User: How does a nanobody grip a surface that mixes greasy side chains with charges and exposed backbone? The target is the bacterial protein YffB.

Target sequence: MKLYGIPNCNTVKKARTWLDENSVAYEFHDFKKLGIDEATIKQWLTQQPWDKLVNRAGMTWRNLSDAEIATVTDNLSAMQLMMTKTSVIKRPLLVKDDSLLALGFDEATYQQLFNH

Starting nanobody: EVQLVESGGGLVQPGGSLRLSCAASGFTFSNYVMSWVRQAPGKGLEWIGRINLLGNTHYNPSLKSLVTISRDNSKNTLYLQMNSLRAEDTATYYCARTAFFNLDRMDIWGQGTTVTVSS

Reply: It has to cover the nonpolar parts while replacing the hydrogen bonds that buried polar groups would otherwise make with water. Here that involves the target's strand residues Lys96 and Ser99 to Leu103, a helix bearing Gln112, Leu113 and Phe114, and nearby loops. Numbering is sequential along each chain, without an antibody scheme. All structures and binding effects here are computed predictions, not laboratory measurements. Each variant is built on the best design so far, called the template.

User: F100L changes the binder's Phe100, in CDR3, which rests against target Ser99 and Leu101. How is this variant predicted to bind compared with the template?

Reply: It is predicted to bind more tightly, and becomes the template. The leucine only grazes target Leu100 and Leu101, and binder Asn31 stops packing against target Ser99, so the contacts don't explain the gain.

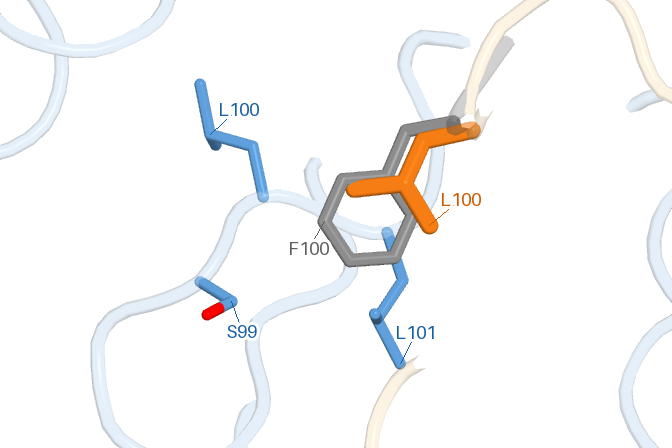
F100L beside target Ser99, Leu100 and Leu101, with the old side chain gray, the new one orange and target residues blue. In every panel, a dashed line is a polar contact in that particular model; the text counts only contacts that most of the models share.

User: N52I comes with L103G. In CDR2, Asn52 hydrogen-bonds to the target backbone at Gln112, Phe114 and Asn115; in CDR3, Leu103 touches target Thr109 and Gln112. Which way does predicted affinity move?

Reply: Sharply downward, with no reliable bound structure predicted. Isoleucine cannot form side-chain hydrogen bonds, and glycine offers the helix no side chain, so either could be responsible.

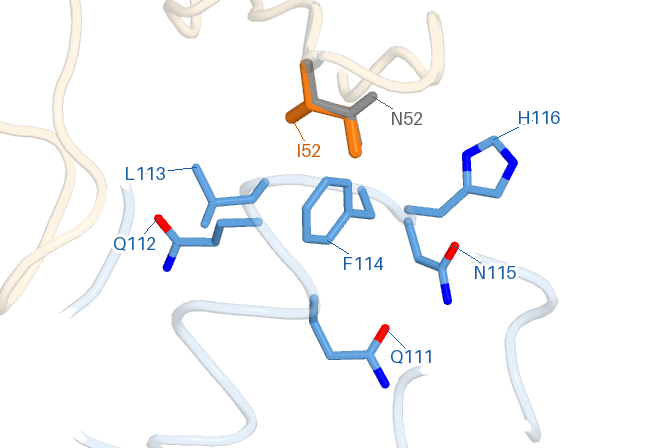
N52I, overlaid on the template's pose, near target Gln112 to Asn115.

User: L100T and F101V both alter CDR3, where Leu100 makes only glancing contact and Phe101 lies against target Gln48 and Leu100 to Leu103. Is the modelled binder stronger or weaker?

Reply: Stronger in the prediction, and both edits are kept. Binder Thr100 hydrogen-bonds to the backbone of target Leu100, while Val101 retains most of the packing and pairs its backbone with target Leu101. Smaller side chains may let the loop approach the strand, though neither edit is isolated.

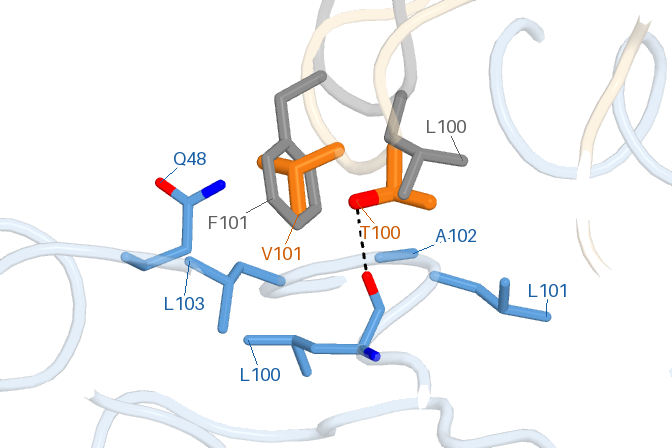
L100T and F101V beside target Gln48 and Leu100 to Leu103.

User: Consider R50Y, L53Y and L103F. Binder Arg50 touches target Gln112, CDR2's Leu53 nestles among target Leu101, Leu113 and Phe114, and binder Leu103 leans on the helix. How does predicted binding compare?

Reply: The variant is expected to bind far more weakly, and cannot be placed with confidence. Three aromatic rings may crowd the helix.

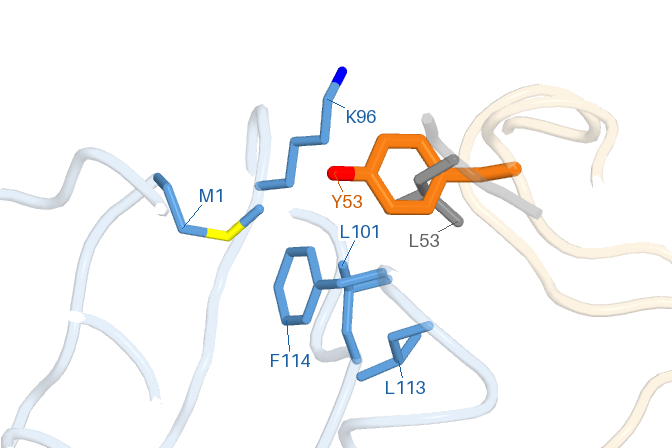
L53Y near target Leu101, Leu113 and Phe114.

User: T28P, S30R and Y32V fall in CDR1. Ser30 brushes target Lys96, while Thr28 and Tyr32 have no steady partner. Where does predicted affinity go?

Reply: Steeply down. Binder Arg30 forms a salt bridge with target Asp97 but sits near the positive Lys96. Pro28 skims target Ser99, and Val32 stays unengaged. Binder Thr100 loses its strand contacts, and Leu53 leaves target Phe114. Repulsion or a reshaped loop may outweigh the salt bridge.

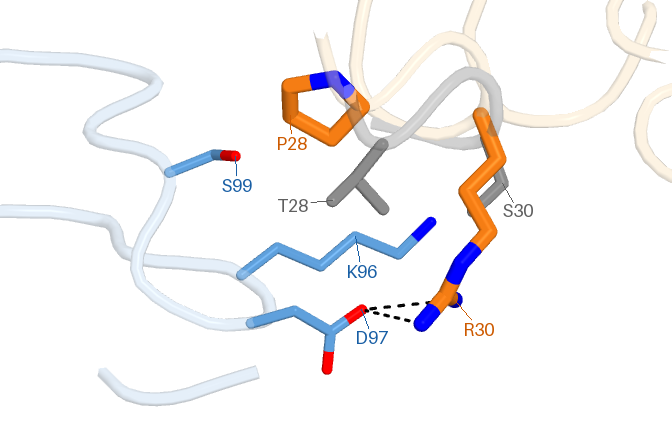
S30R and T28P near target Lys96, Asp97 and Ser99.

User: N31K comes with T100V. CDR1's Asn31 hydrogen-bonds to target Lys96 and Ser99, and binder Thr100 to the strand's backbone. Stronger or weaker in the model?

Reply: Much weaker, with no dependable pose predicted. The new lysine would plausibly be repelled by target Lys96, and valine has threonine's shape without its hydroxyl.

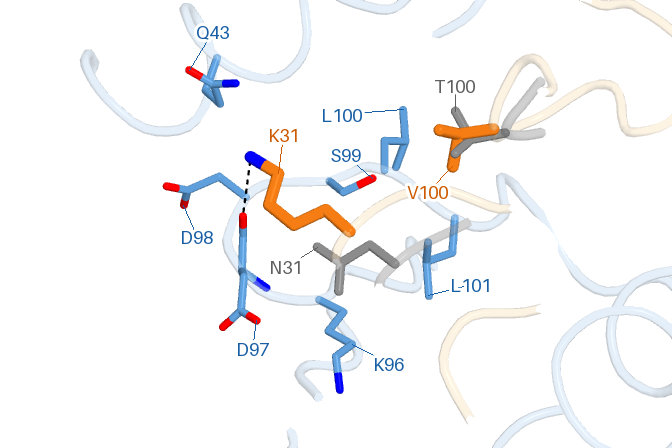
N31K and T100V beside target Lys96 to Leu101.

User: Take S30D and V101Q. Binder Ser30 lightly touches target Lys96, and Val101 packs along the target strand, paired with its backbone. How should this variant bind?

Reply: Far more weakly than the template, by prediction, and its placement is uncertain. Glutamine may bury a polar amide among target leucines. Aspartate could attract target Lys96, but Asp97 is adjacent.

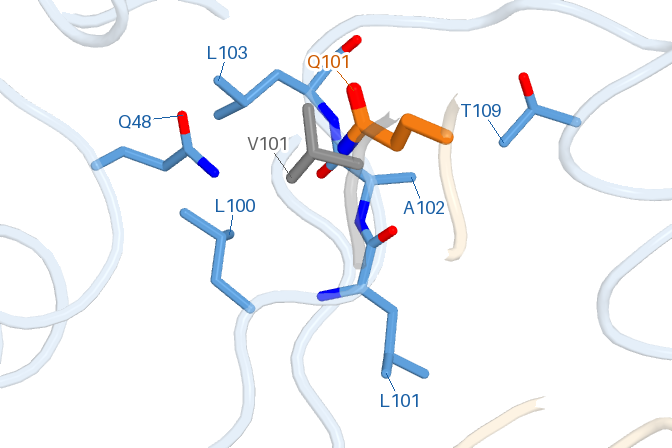
V101Q, overlaid on the template's pose, near target Gln48 and Leu100 to Leu103.

User: L53K and V101Y replace binder Leu53, against target Leu101, Leu113 and Phe114, and binder Val101, against the strand. Which direction does computed affinity take?

Reply: Far downward, without a trustworthy bound structure. Burying lysine's charge in a nonpolar patch is probably costly. Tyrosine may contribute, although phenylalanine fits there in the starting design, so size alone is a doubtful explanation.

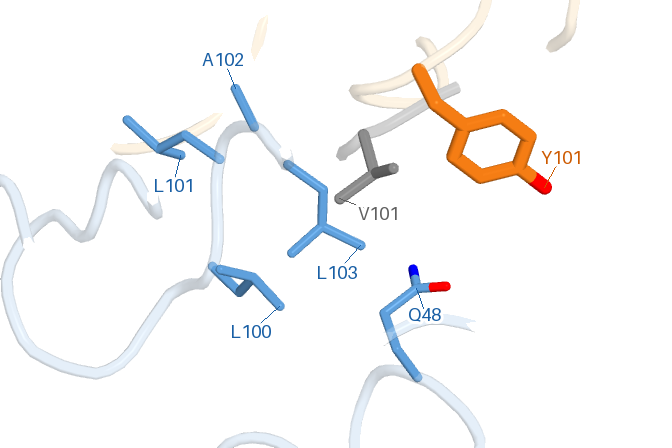
V101Y, overlaid on the template's pose, beside target Gln48 and Leu100 to Leu103.

User: What about R50F, L54V and V101D? In CDR2, Arg50 touches target Gln112 and Leu54 touches target Phe114, while CDR3's Val101 meets the strand. Is predicted binding stronger or weaker?

Reply: Much weaker, and the model settles on no clear arrangement. Stripping water from aspartate beside target leucines is a likely penalty, but the other edits could share the blame.

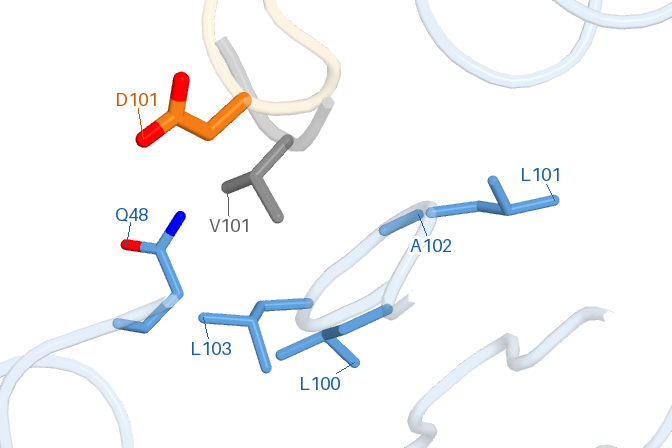
V101D, overlaid on the template's pose, beside target Gln48 and Leu100 to Leu103.

User: R50N and T100L change binder Arg50, resting on target Gln112, and binder Thr100, bonded to target Leu100's backbone. How does this variant compare?

Reply: It is predicted to bind more tightly, and both edits carry forward. Binder Asn50 has no steady contact, the new leucine lies against target Ser99 and Leu100, and binder Val101 loses target Ala102. The contacts offer no clear explanation, but threonine's hydrogen bond appears dispensable.

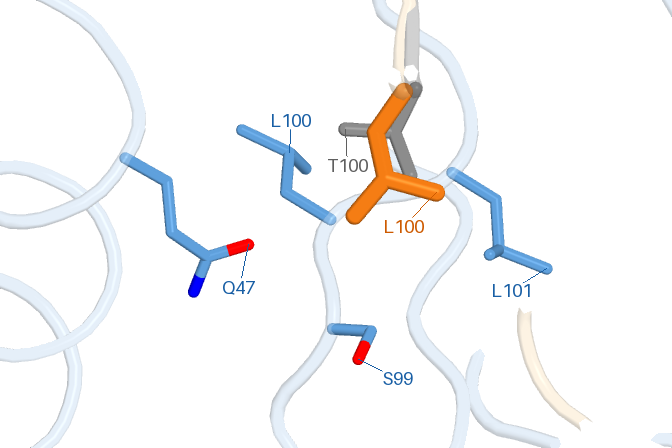
T100L near target Ser99, Leu100 and Leu101.

User: V33T alters CDR1's Val33, which sits against target Leu113. Which way does predicted affinity move?

Reply: Downward, by a lot. Threonine only grazes target Gln112. Binder Asn52 gains a hydrogen bond to target Leu113's backbone, but Leu53 loses target Phe114. Since this lone edit swaps a methyl for a hydroxyl of similar size, the position probably needs a nonpolar surface.

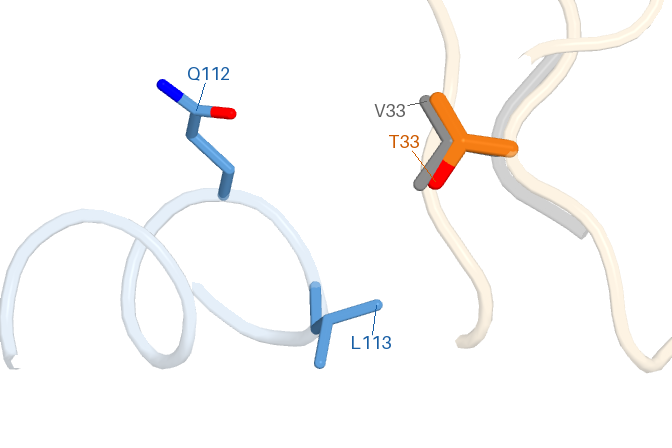
V33T beside target Gln112 and Leu113.

User: Consider N52H, L53E and L100Q. Binder Asn52 bonds to backbone at the helix end, Leu53 contacts target Leu101 and Phe114, and binder Leu100 meets target Ser99 and Leu100. Stronger or weaker in the prediction?

Reply: Far weaker, with no convincing pose computed. Histidine may not match asparagine's bonding geometry, and glutamate would bring charge into the nonpolar patch. Glutamine's share is unknown.

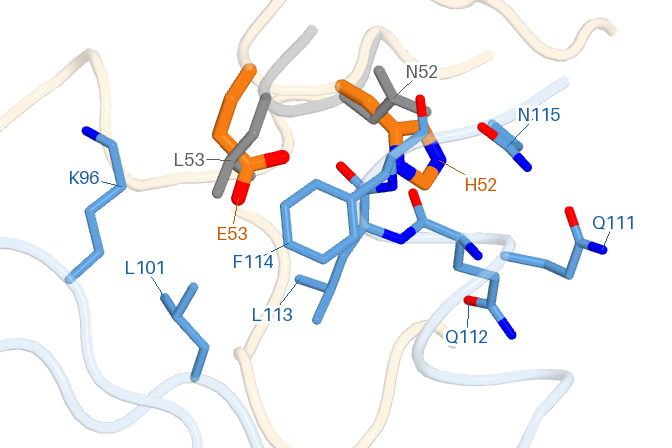
N52H and L53E, overlaid on the template's pose, near target Leu101 and Gln112 to Asn115.

User: L54V, N56L and L103T come together. Binder Leu54 touches target Phe114, CDR2's Asn56 hydrogen-bonds to that residue's backbone and to target His116, and binder Leu103 covers target Thr109, Gln112 and Leu113. How does the variant fare?

Reply: It is modelled as binding much more weakly, and its position is unresolved. Losing asparagine's hydrogen bonds while shortening two leucines could loosen the hold on both the helix and the tail beyond it.

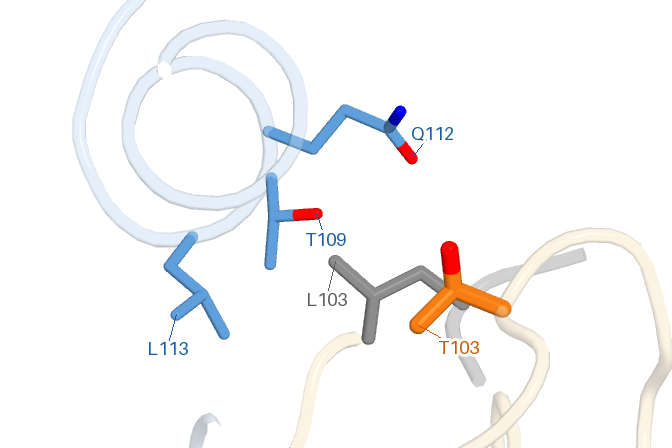
L103T, overlaid on the template's pose, beside target Thr109, Gln112 and Leu113.

User: Take V33I, T98N and V101L. Binder Val33 touches target Leu113, CDR3's Thr98 has no steady contact, and Val101 pairs with the target strand. Where does predicted affinity go?

Reply: Upward, and all three edits enter the template. Binder Ile33 reaches target Gln112 as well as Leu113. Binder Leu101 gives up the backbone pairing but covers target Gln48 and Leu100 to Leu103. Binder Asn98 stays unengaged, while Asp104 gains a hydrogen bond to target Gln112. Fuller nonpolar packing is a plausible cause, though no single edit can be credited.

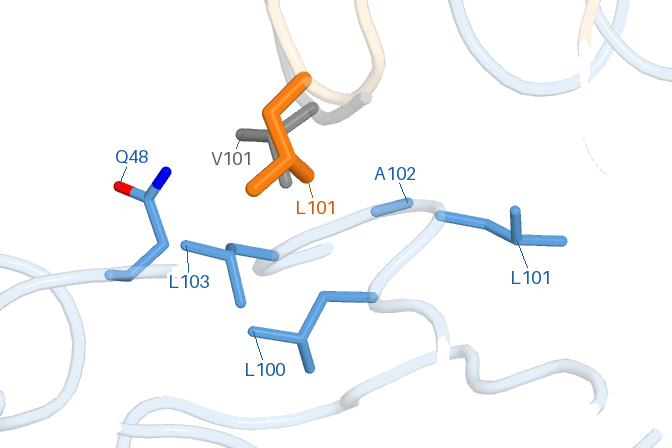
V101L beside target Gln48 and Leu100 to Leu103.

User: S30M and L54I replace binder Ser30, now hydrogen-bonded to target Lys96, and binder Leu54, against target Phe114. Is the modelled binder stronger or weaker?

Reply: Much weaker, by prediction. Methionine merely brushes target Lys96. Isoleucine still meets target Phe114, but binder Leu53 no longer does, and binder His58 loses a hydrogen bond to target His116's backbone. The missing hydroxyl may matter, or isoleucine's branching may shift CDR2.

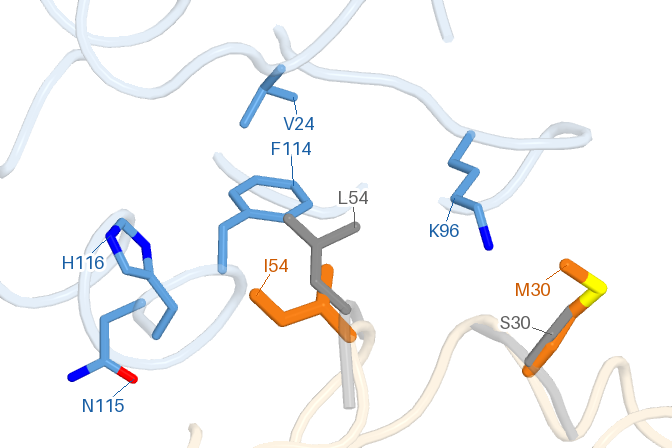
L54I and S30M near target Lys96, Phe114 and His116.

User: T28R changes CDR1's Thr28, which just reaches target Asp97. How does this variant compare with the template?

Reply: It is predicted to bind about as the template does, so threonine stays. Arginine lies against target Asp97 and hydrogen-bonds to its backbone. At the interface's edge, that may only repay the cost of restraining a flexible side chain.

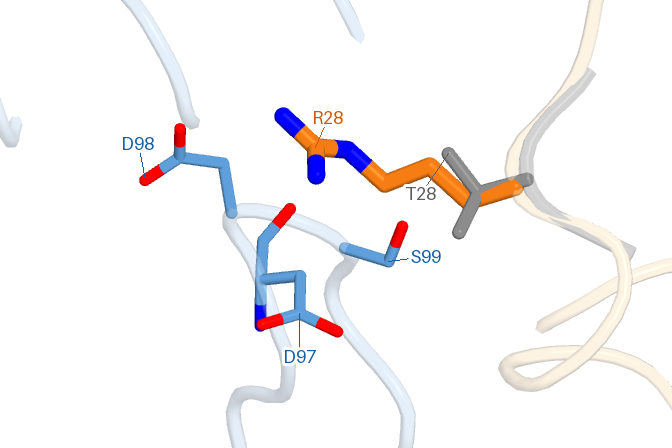
T28R beside target Asp97, Asp98 and Ser99.

User: I33F comes with N56P. Binder Ile33 contacts target Gln112 and Leu113, and binder Asn56 bonds to target Phe114 and His116. Which direction does computed affinity take?

Reply: Sharply downward, leaving no reliable pose. Phenylalanine may overfill the space by the helix, while proline removes the amide side chain and constrains the loop.

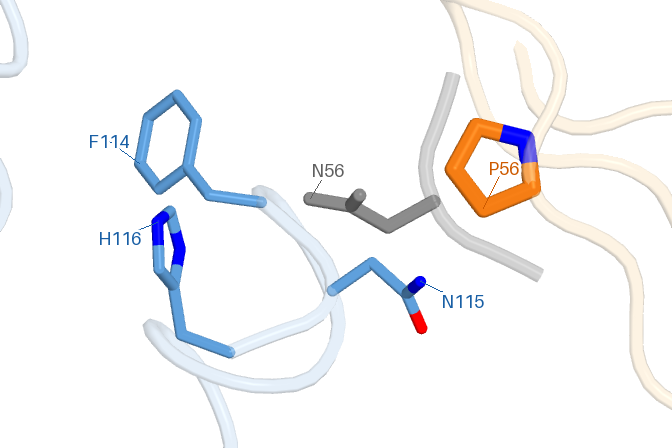
N56P near target Phe114, Asn115 and His116.

User: What about S30T, N31E and N56H? Binder Ser30 and Asn31 both hydrogen-bond to target Lys96, and binder Asn56 to target Phe114 and His116. Is predicted binding stronger or weaker?

Reply: Far weaker. Threonine hardly reaches target Lys96. Glutamate keeps a bond to target Ser99, but loses Lys96 and approaches the negative Asp97. Histidine holds target His116, yet neither it nor binder Asn52 bonds to target Phe114's backbone. Repulsion and lost hydrogen bonds probably combine.

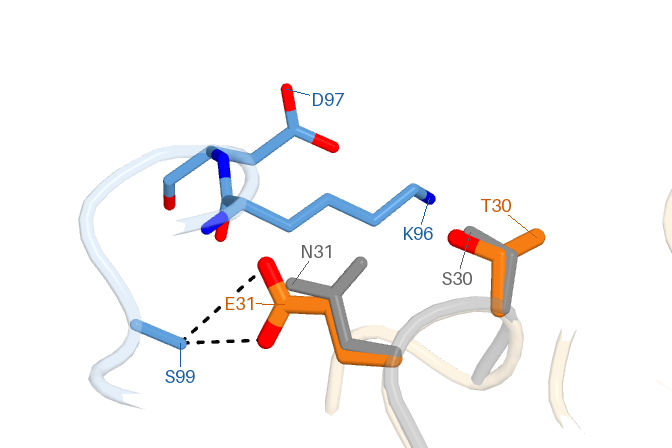
N31E and S30T beside target Lys96, Asp97 and Ser99.

User: Which design ranks best overall?

Reply: The one carrying V33I, R50N, T98N, F100L and F101L relative to the start. It is predicted to bind far better than the starting nanobody, with a confidently modelled interface.

Final sequence: EVQLVESGGGLVQPGGSLRLSCAASGFTFSNYIMSWVRQAPGKGLEWIGNINLLGNTHYNPSLKSLVTISRDNSKNTLYLQMNSLRAEDTATYYCARNALLNLDRMDIWGQGTTVTVSS

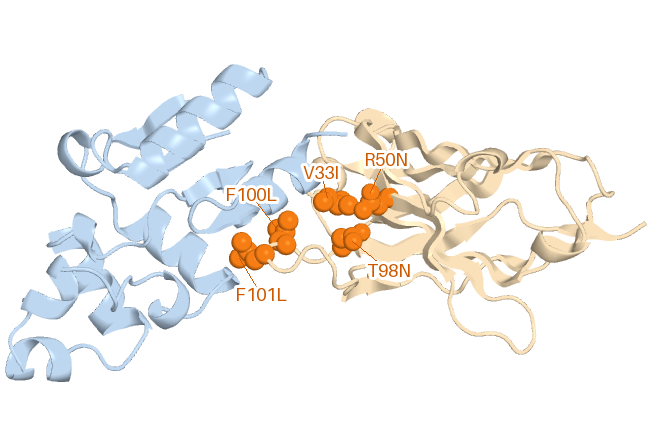
The whole final complex, with the target pale blue, the binder pale orange and side chains that differ from the start as orange spheres.

User: What does this target want from a binder?

Reply: The predictions favor aliphatic packing bordered by small, neutral hydrogen-bonding groups. Binder Ile33, Leu53, Leu54 and Leu103 cover the target helix, while binder Leu101 covers the strand. At binder position 100, leucine is preferred to phenylalanine. Around this core, binder Ser30 and Asn31 engage target Lys96, and binder Asn52, Asn56 and His58 bond to backbone at the helix end and tail.

The clearest thing to avoid is polarity at binder position 33. Less certainly, because those edits come in groups, the predictions disfavor charge at binder positions 30, 31, 53 and 101, added aromatic bulk against the helix, shortening binder Leu103, and replacing the asparagines that hold the target's backbone.